# Designing a minibinder against a Patescibacteria AAA domain protein

This site asks a binder to cover nonpolar side chains and exposed backbone while accommodating the charged groups around them. The target is an AAA domain-containing protein from the Patescibacteria group, and the binder is a helical miniprotein of 63 residues. All structures and effects on binding described here are computed, not measured.

Target sequence: MAYIITIANQKGGVGKTTTVNNLGVYLAAYGKKVLIVDIDPQSNATSTFSPTKDIPIHIYHALVGGIHPNEIIRPTGLFSLDILPAHAELAGATVELVSMENREFKLQEITDKVRHNYDFILIDCPPSLGLLTLNGIVAADYVIVPVQAEYYALEGLGQLLNSIDLVKENLGRNIEILGALCTMYDKRNKLSRNILKDIIQNFPGYVFEVIIPRNITLAEAPGYGRTIYQHDPTSTGANAYRQLAKEVIARCASSNK

Starting binder: MNDAEMERMARLSFKANRALWPLLREYADHPEGGPGSRRRVRRKKRDLAAAYGEFLRYRALFE

Here is the predicted structure of the unmutated complex.
């Protein structure tokens, strides 16, 4: 059975999609079978793996239309890594979902049908706490919270934590925060160093030992339709996501009791 | 799986992926085949089968 991990923060631009894609490829590189589930209408994870943009069937059809995920899932062109793609039509999915029975559980229903085929399922949510993100949280065993090393790094975190608590208490899910992941860190920048210390001291939970650096090739890779694994596997960004995959594997294994 | 085993897994996975990419590019560049493309495809498939086979055999030790 897969570990299902949602990468979530309501704040945009914190490295959420970069983490989904690059953690996914390095988990696969360590021999794990990995599915990326893109539920963000902006489709940034999907765009990395689908350069032609010809996606006639996507997660919208599973969420709203009940289409089996096996008819939608695609290979990424990297061994052991598949994607369940998003599309802009997801922007309208909230309107349709709000009136449906069990509207919070639609993604969980989808992942339950395929989780026996994977070791990890990584969910990329929109940068909001709406119904699509709520579906991502409900479907998950764990949440990773990427936090950018900038001013106000922990701003709005309380809202995300409240949403997780509501799901645990009111929807009967045993969801845990796997950890906060510091992203876009610049060790030569005093502000960045002070922000990291603040995250470690004040985040209410585990903070990953791995820190994702600010890295030019990591930022460039999506523009070429590549993960950092393909684009610049010797870069500091690549090494960081490789180490993150090790830390995630170890933490999931120790928590499986 | 210890650190050394994880690093060997990653090296074998990388080798397999590097063998796959030239094959995918050949198909994208020459979708109809053509005279020289068949020979290049056959060679690339052989390289891929060798690299991917090695990855799968090593992964099977941990299943």
């Amino acid at each position: 059975m897969a570990y299902i991990i949602t990468i979530a923060n309501q704040k945009g631009g914190v490295g959420k999609t970069t983490t989904v894609n690059n953690l996914g490829v390095y988990l696969a590189a360590y021999g794990k079978k990995v599915l990326i589930v893109d539920i963000d209408p902006q489709s940034n994870a999907t765009s990395t793996f689908s350069p032609t943009k010809d996606i006639p069937i996507h997660i919208y059809h599973a969420l709203v239309g009940g289409i089996h995920p096996n008819e939608i899932i695609r290979p990424t062109g990297l061994f052991s890594l598949d994607i369940l793609p998003a599309h802009a039509e997801l922007a309208g999915a909230t309107v349709e979902l709000v009136s449906m029975e069990n509207r919070e559980f639609k993604l969980q229903e989808i992942t339950d049908k395929v989780r026996h085929n994977y070791d990890f399922i990584l969910i990329d949510c929109p940068p909001s706490l709406g119904l699509l993100t709520l579906n991502g949280i409900v479907a998950a065993d764990y949440v990773i919270v990427p936090v950018q090393a900038e001013y106000y790094a922990l701003e709005g975190l309380g809202q995300l934590l409240n949403s997780i608590d509501l799901v645990k208490e009111n929807l009967g899910r045993n969801i845990e925060i796997l950890g906060a992941l510091c992203t876009m860190y610049d060790k030569r920048n005093k502000l960045s160093r002070n922000i990291l210390k603040d995250i470690i001291q004040n985040f209410p939970g585990y903070v990953f030992e791995v820190i994702i650096p600010r890295n030019i090739t990591l930022a460039e890779a999506p523009g070429y339709g590549r993960t950092i694994y393909q684009h610049d596997p010797t870069s500091t960004g690549a090494n960081a996501y490789r180490q993150l995959a090790k830390e995630v594997i170890a933490r999931c294994a120790s928590s499986n009791k | 799986m210890n650190d050394a085993e994880m690093e060997r897994m990653a090296r074998l996975s990388f080798k397999a992926n590097r063998a796959l990419w030239p094959l995918l590019r050949e198909y994208a560049d020459h979708p109809e085949g053509g005279p020289g493309s068949r020979r290049r495809v056959r060679r690339k498939k052989r390289d891929l089968a060798a690299a991917y086979g090695e990855f799968l055999r090593y992964r099977a030790l941990f299943e």

The site includes a target helix bearing Ala29 and Tyr30, a loop from Gly77 to Ser80, and helical residues Tyr229, Arg242 and Lys246. The binder's first helix runs across these, while its second meets target Phe79 and Gly31. Each variant is compared with the working design, the best one so far.

## The first helix and its partners

Met6Val is predicted to bind far worse. The binder's Met6 lies against target Tyr30 and Lys246, and with valine the model finds no reliable placement for the binder. A short, branched side chain probably cannot match methionine's reach, and it is also less suited to a helix.

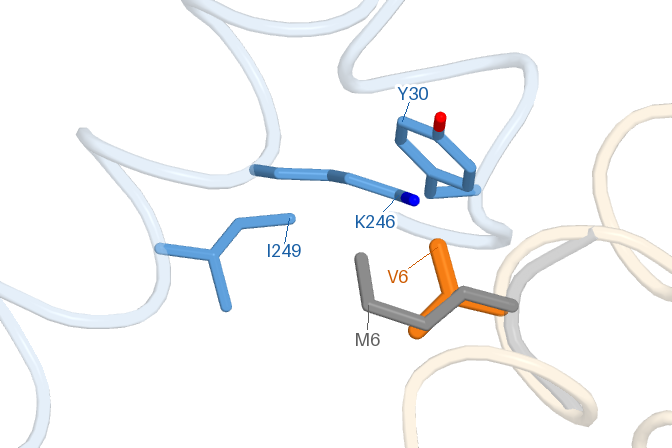
Met6Val laid onto the earlier design's pose near target Tyr30, Lys246 and Ile249, with the old side chain gray, the new one orange and target residues blue. The close-ups each come from a single predicted structure, whose polar contacts are dashed; a bond that most other predictions lack is treated as absent in the text.

Ala10Trp/Ser13Phe underperforms in silico. Trp10 extends alanine's contact with target Tyr30 to Ala29 and Arg242, and Phe13 spreads from target Ala29 to Val25, Ala28, Phe79 and Tyr229. However, binder Glu7 loses its salt bridge to target Lys246, and binder Asn17 loses its hydrogen bonds. The added bulk may shift the helix at the expense of these polar contacts.

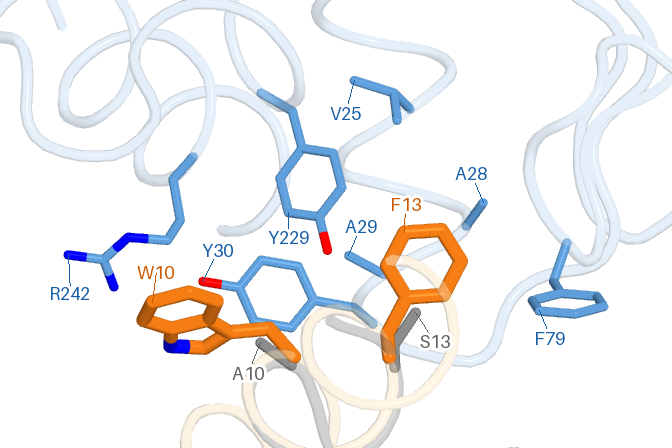
Ala10Trp/Ser13Phe with target Val25, Ala28, Ala29, Tyr30, Phe79, Tyr229 and Arg242.

Ala10Ser/Arg59Gln is computed to be strongly unfavorable, and the binder's position becomes uncertain. Serine adds a hydroxyl where alanine meets target Tyr30, while glutamine replaces an arginine that touches target Gly31 and hydrogen-bonds to Ser80. Either mutation could be responsible.

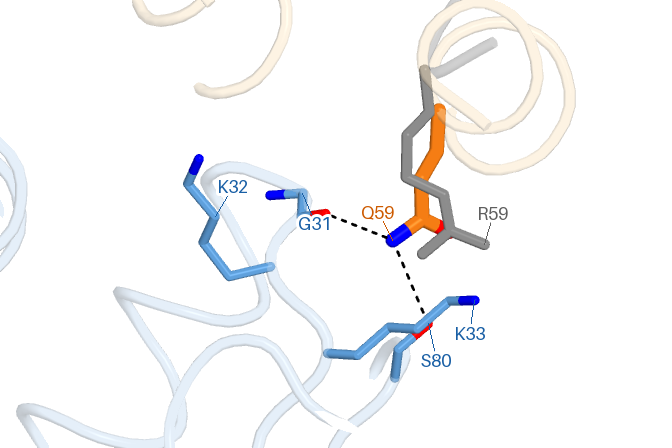
Arg59Gln near target Gly31, Lys32, Lys33 and Ser80.

Glu7Ala/Asn17Trp is predicted to impair binding severely, leaving no dependable model of the complex. Alanine cannot make glutamate's salt bridges to target Arg242 and Lys246. Tryptophan, meanwhile, displaces a small amide that hydrogen-bonds to target Tyr229 and the Phe79 backbone, so two polar anchors change at once.

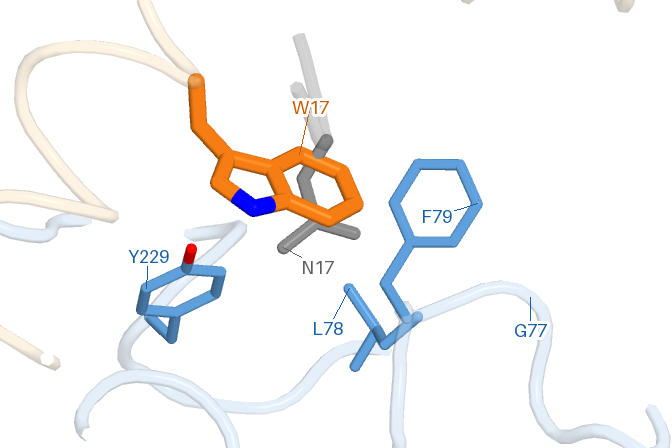
Asn17Trp laid onto the earlier design's pose near target Gly77, Leu78, Phe79 and Tyr229.

Asp3Glu leaves predicted binding about the same and is not kept. Aspartate only grazes target Lys246, whereas the longer glutamate forms a salt bridge with it. An exposed ion pair may add little, particularly with a lysine already paired to binder Glu7.

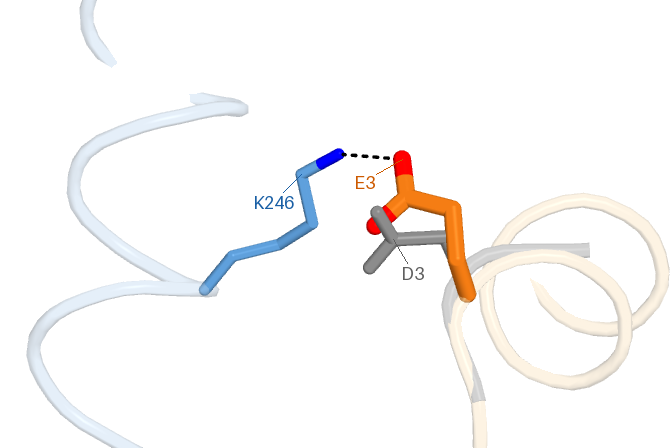
Asp3Glu with target Lys246.

## Around the target's Phe79 loop

Ser13Tyr/His30Asn is predicted to boost binding greatly and becomes the working design. Serine touches only target Ala29, but tyrosine covers Ala28, Ala29 and Phe79 and hydrogen-bonds to the Phe79 backbone. Binder Ala10 and Phe14 also gain contacts along the target helix, although binder Asn17 lets go of target Tyr229 and binder Phe55 leaves Gly31.

The binder's loop residue 30 has no lasting target contact in either form. A ring filling the space between the target's helix and loop is therefore the likelier explanation, though the mutations are not tested separately.

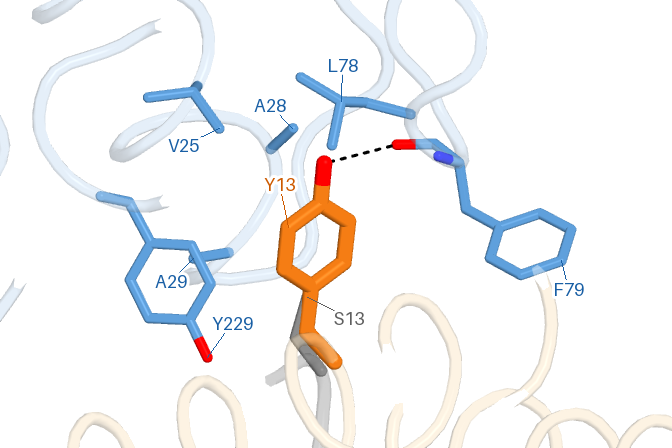
Ser13Tyr with target Val25, Ala28, Ala29, Leu78, Phe79 and Tyr229.

With Asn17Tyr, predicted binding is essentially unchanged, and asparagine stays. The ring keeps contact with target Leu78, reaches Tyr229 and hydrogen-bonds to Gln230, but gives up the bond to the Phe79 backbone. Binder Trp21 and Leu48 also lose contact with target Gln230 and Phe79, respectively, so gains and losses appear to cancel.

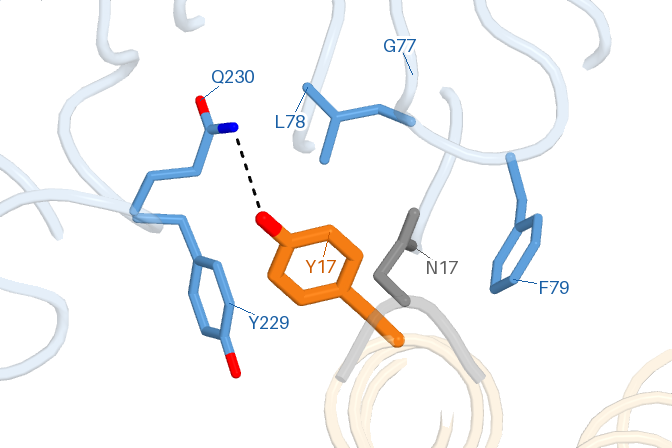
Asn17Tyr with target Gly77, Leu78, Phe79, Tyr229 and Gln230.

Asn17Gln/Glu63Arg outperforms the working design in silico, and both mutations carry forward. Longer by a methylene, glutamine hydrogen-bonds to the backbone of target Gly77 as well as Phe79, and rests against Leu78 and Phe79. At the binder's C-terminus, a glutamate that scarcely reaches target Lys33 becomes an arginine paired with target Asp119, though near Lys33's like charge. Both mutations plausibly contribute.

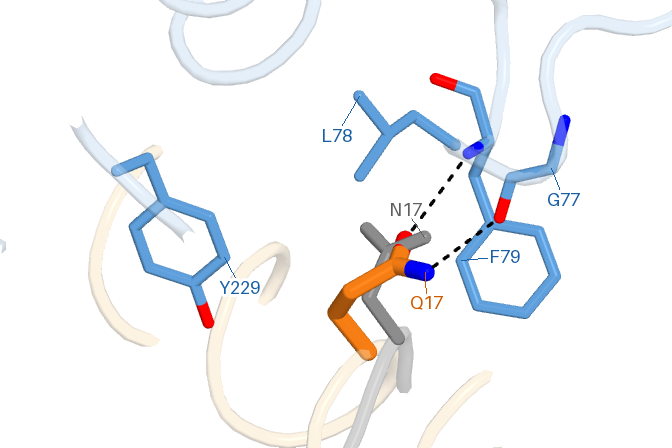
Asn17Gln with target Gly77, Leu78, Phe79 and Tyr229.

## The flanking contacts and the binder's framework

Met6Glu/Phe55Trp is computed to be highly unfavorable. Glu6 retains methionine's partners and adds a salt bridge to target Lys246, while residue 55 trades contact with target Gly31 for Ser80. Binder Ala10 loses its hold on target Ala29, and binder Glu7 loses a hydrogen bond to Tyr30. A carboxylate may be a poor cover for the Tyr30 ring, or the larger Trp55 may unseat the binder.

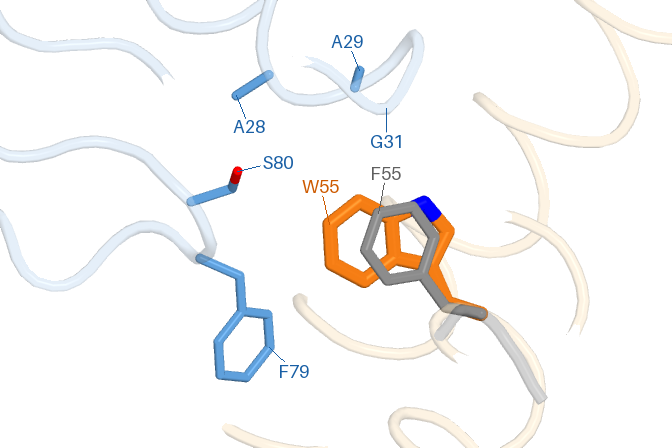
Phe55Trp with target Ala28, Ala29, Gly31, Phe79 and Ser80.

For Glu7Trp/Tyr52Trp, the prediction is much worse binding, with no trustworthy docking arrangement. Trp7 removes the charge that pairs with target Arg242 and Lys246, and Trp52 enlarges a ring already touching target Phe79. Lost salt bridges are a plausible cause, but crowding cannot be excluded.

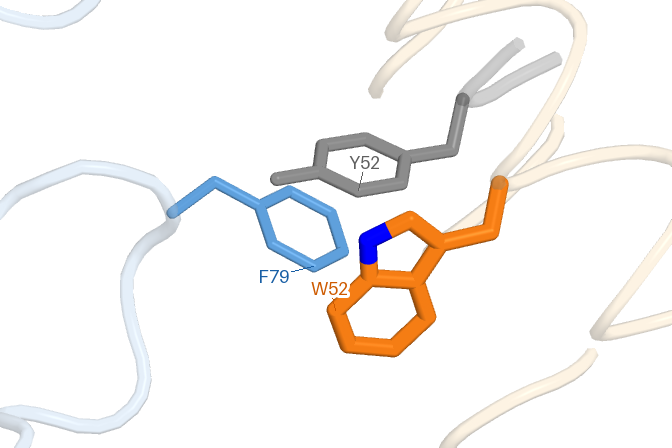
Tyr52Trp laid onto the earlier design's pose near target Phe79.

Pro22Lys is predicted to improve binding and joins the working design. Neither residue makes sustained contact with the target, yet binder Phe14 now reaches target Val25 and binder Trp21 reaches Leu78. Proline lacks the backbone NH used in helical hydrogen bonding, so replacing it may let the first helix settle more closely against the site.

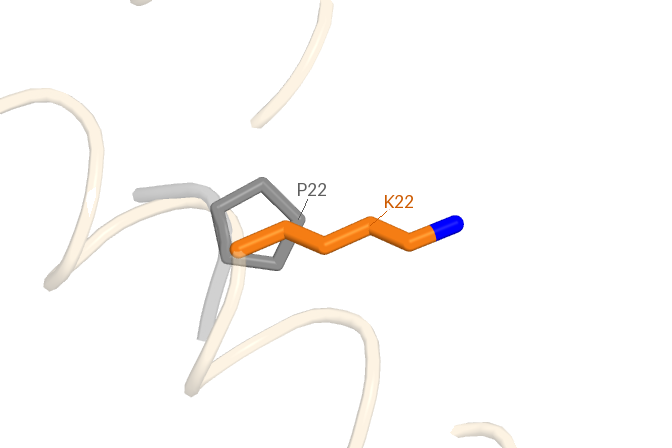
Pro22Lys, with no target residue close enough to be drawn.

Ala16Met/Arg59Leu is predicted to diminish binding. Methionine finds no partner beyond target Phe79, which alanine already touches, and binder Gln17 loses its packing against that ring. Leu59 stays beside target Gly31 but cannot make arginine's hydrogen bond to Ser80. Either loss could explain the decline.

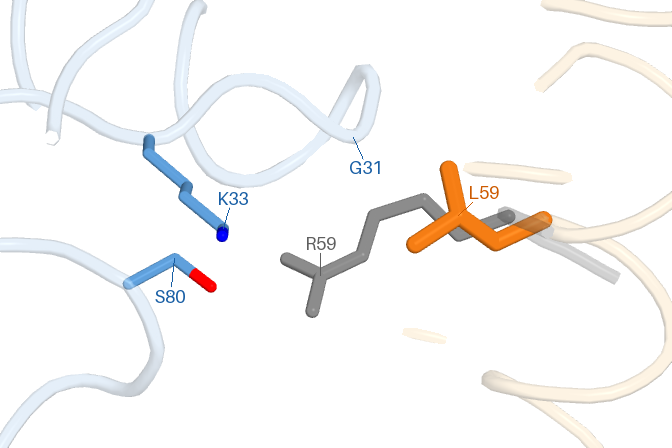
Arg59Leu with target Gly31, Lys33 and Ser80.

## Along the target's Tyr30 helix

Glu7Arg/Leu48Met underperforms badly in silico and yields no credible bound position. Arginine puts a positive charge where glutamate pairs with target Arg242 and Lys246, while methionine replaces a leucine beside target Phe79. Repulsion is the more obvious suspect, consistent with the other variants that remove Glu7, although each carries a second mutation.

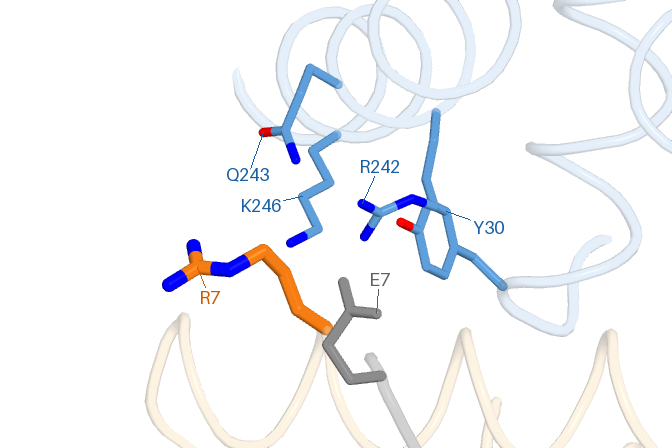
Glu7Arg laid onto the earlier design's pose near target Tyr30, Arg242, Gln243 and Lys246.

Ala10Thr/Arg63Phe is also predicted to bind far worse. Threonine still touches target Ala29 and Tyr30, but the backbone hydrogen bond to Ala29 disappears, suggesting too tight a space for a branched residue. Phe63 gives up the salt bridge to target Asp119 and lies against Gly31 and Lys32. Binder Arg59 shifts from target Ser80 to Asp119 and the Gly31 backbone, which apparently does not compensate.

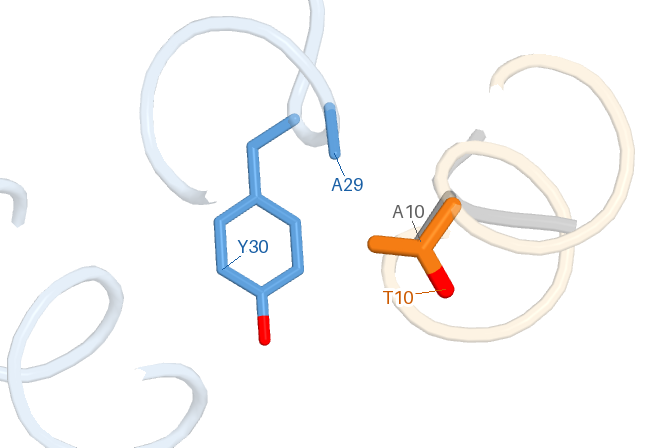
Ala10Thr with target Ala29 and Tyr30.

Met6Lys is computed to be unfavorable. Lysine keeps contact with target Tyr30 but exchanges Lys246 for Ile249, perhaps avoiding the like charge. Together with the valine and glutamate variants, this suggests a preference for a long, uncharged side chain.

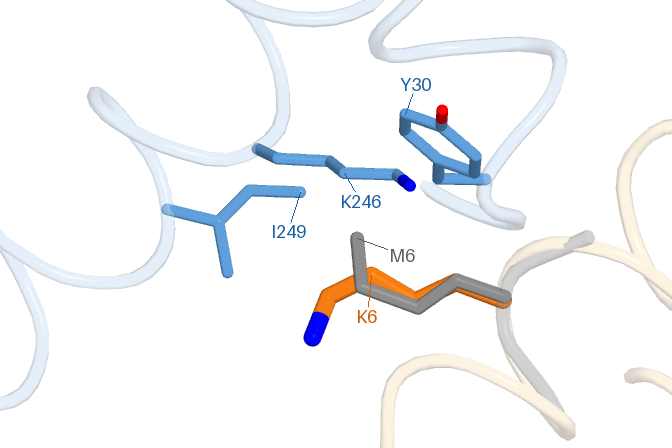
Met6Lys with target Tyr30, Lys246 and Ile249.

Tyr13Phe/Leu20Ala makes no appreciable difference to predicted binding and is not adopted. Phenylalanine covers target Ala28, Ala29 and Phe79 without tyrosine's hydrogen bond, and Ala20 still touches Phe79 as leucine does. Unless the mutations offset each other, the ring at 13 matters more than its hydroxyl. That also makes Trp10 the likelier liability in Ala10Trp/Ser13Phe.

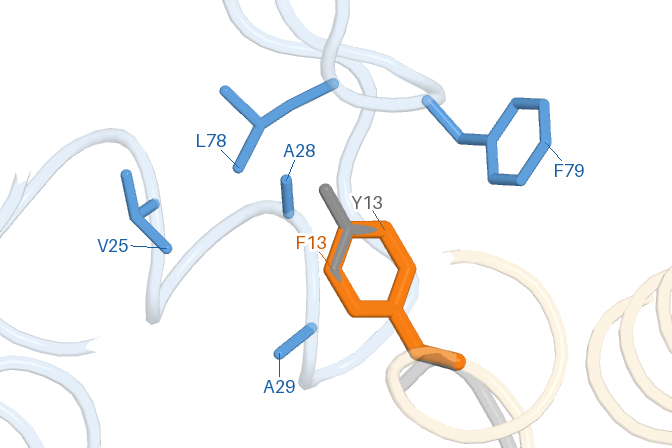
Tyr13Phe with target Val25, Ala28, Ala29, Leu78 and Phe79.

## The interface as a whole

The best design carries Ser13Tyr/Asn17Gln/Pro22Lys/His30Asn/Glu63Arg. It is predicted to bind far better than the starting binder, and its interface is modelled with confidence.

Final binder: MNDAEMERMARLYFKAQRALWKLLREYADNPEGGPGSRRRVRRKKRDLAAAYGEFLRYRALFR

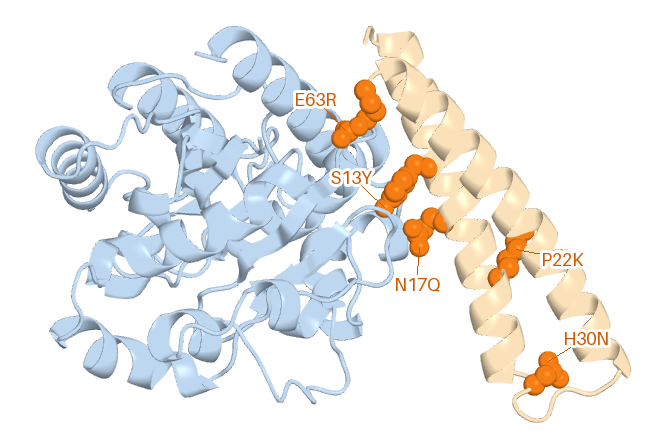
The final complex, with the target pale blue, the binder pale orange and side chains that differ from the start shown as orange spheres.

The predictions favor an aromatic ring at binder position 13, between target Ala28, Ala29 and Phe79. Around target Tyr30, they favor a long, neutral methionine at 6 and a small alanine at 10, with glutamate at 7 pairing with target Arg242 and Lys246. Binder Phe14 and Trp21 extend the nonpolar contact toward target Tyr229, while Ala16, Leu20, Leu48 and Tyr52 surround target Phe79.

The favored polar contacts run from binder Gln17 to the target loop's backbone and from binder Arg59 and Arg63 to target Ser80 and Asp119. Lysine is preferred to proline at binder position 22, probably for the sake of the helix.

The predictions argue against a short or charged residue at 6, anything larger than alanine at 10, and loss of the acid at 7 or the arginines at 59 and 63. Apart from positions 6 and 22, these preferences rest largely on paired mutations and are less certain. Extra bulk or an added salt bridge brings no reliable predicted gain, especially when it disturbs contacts already in place.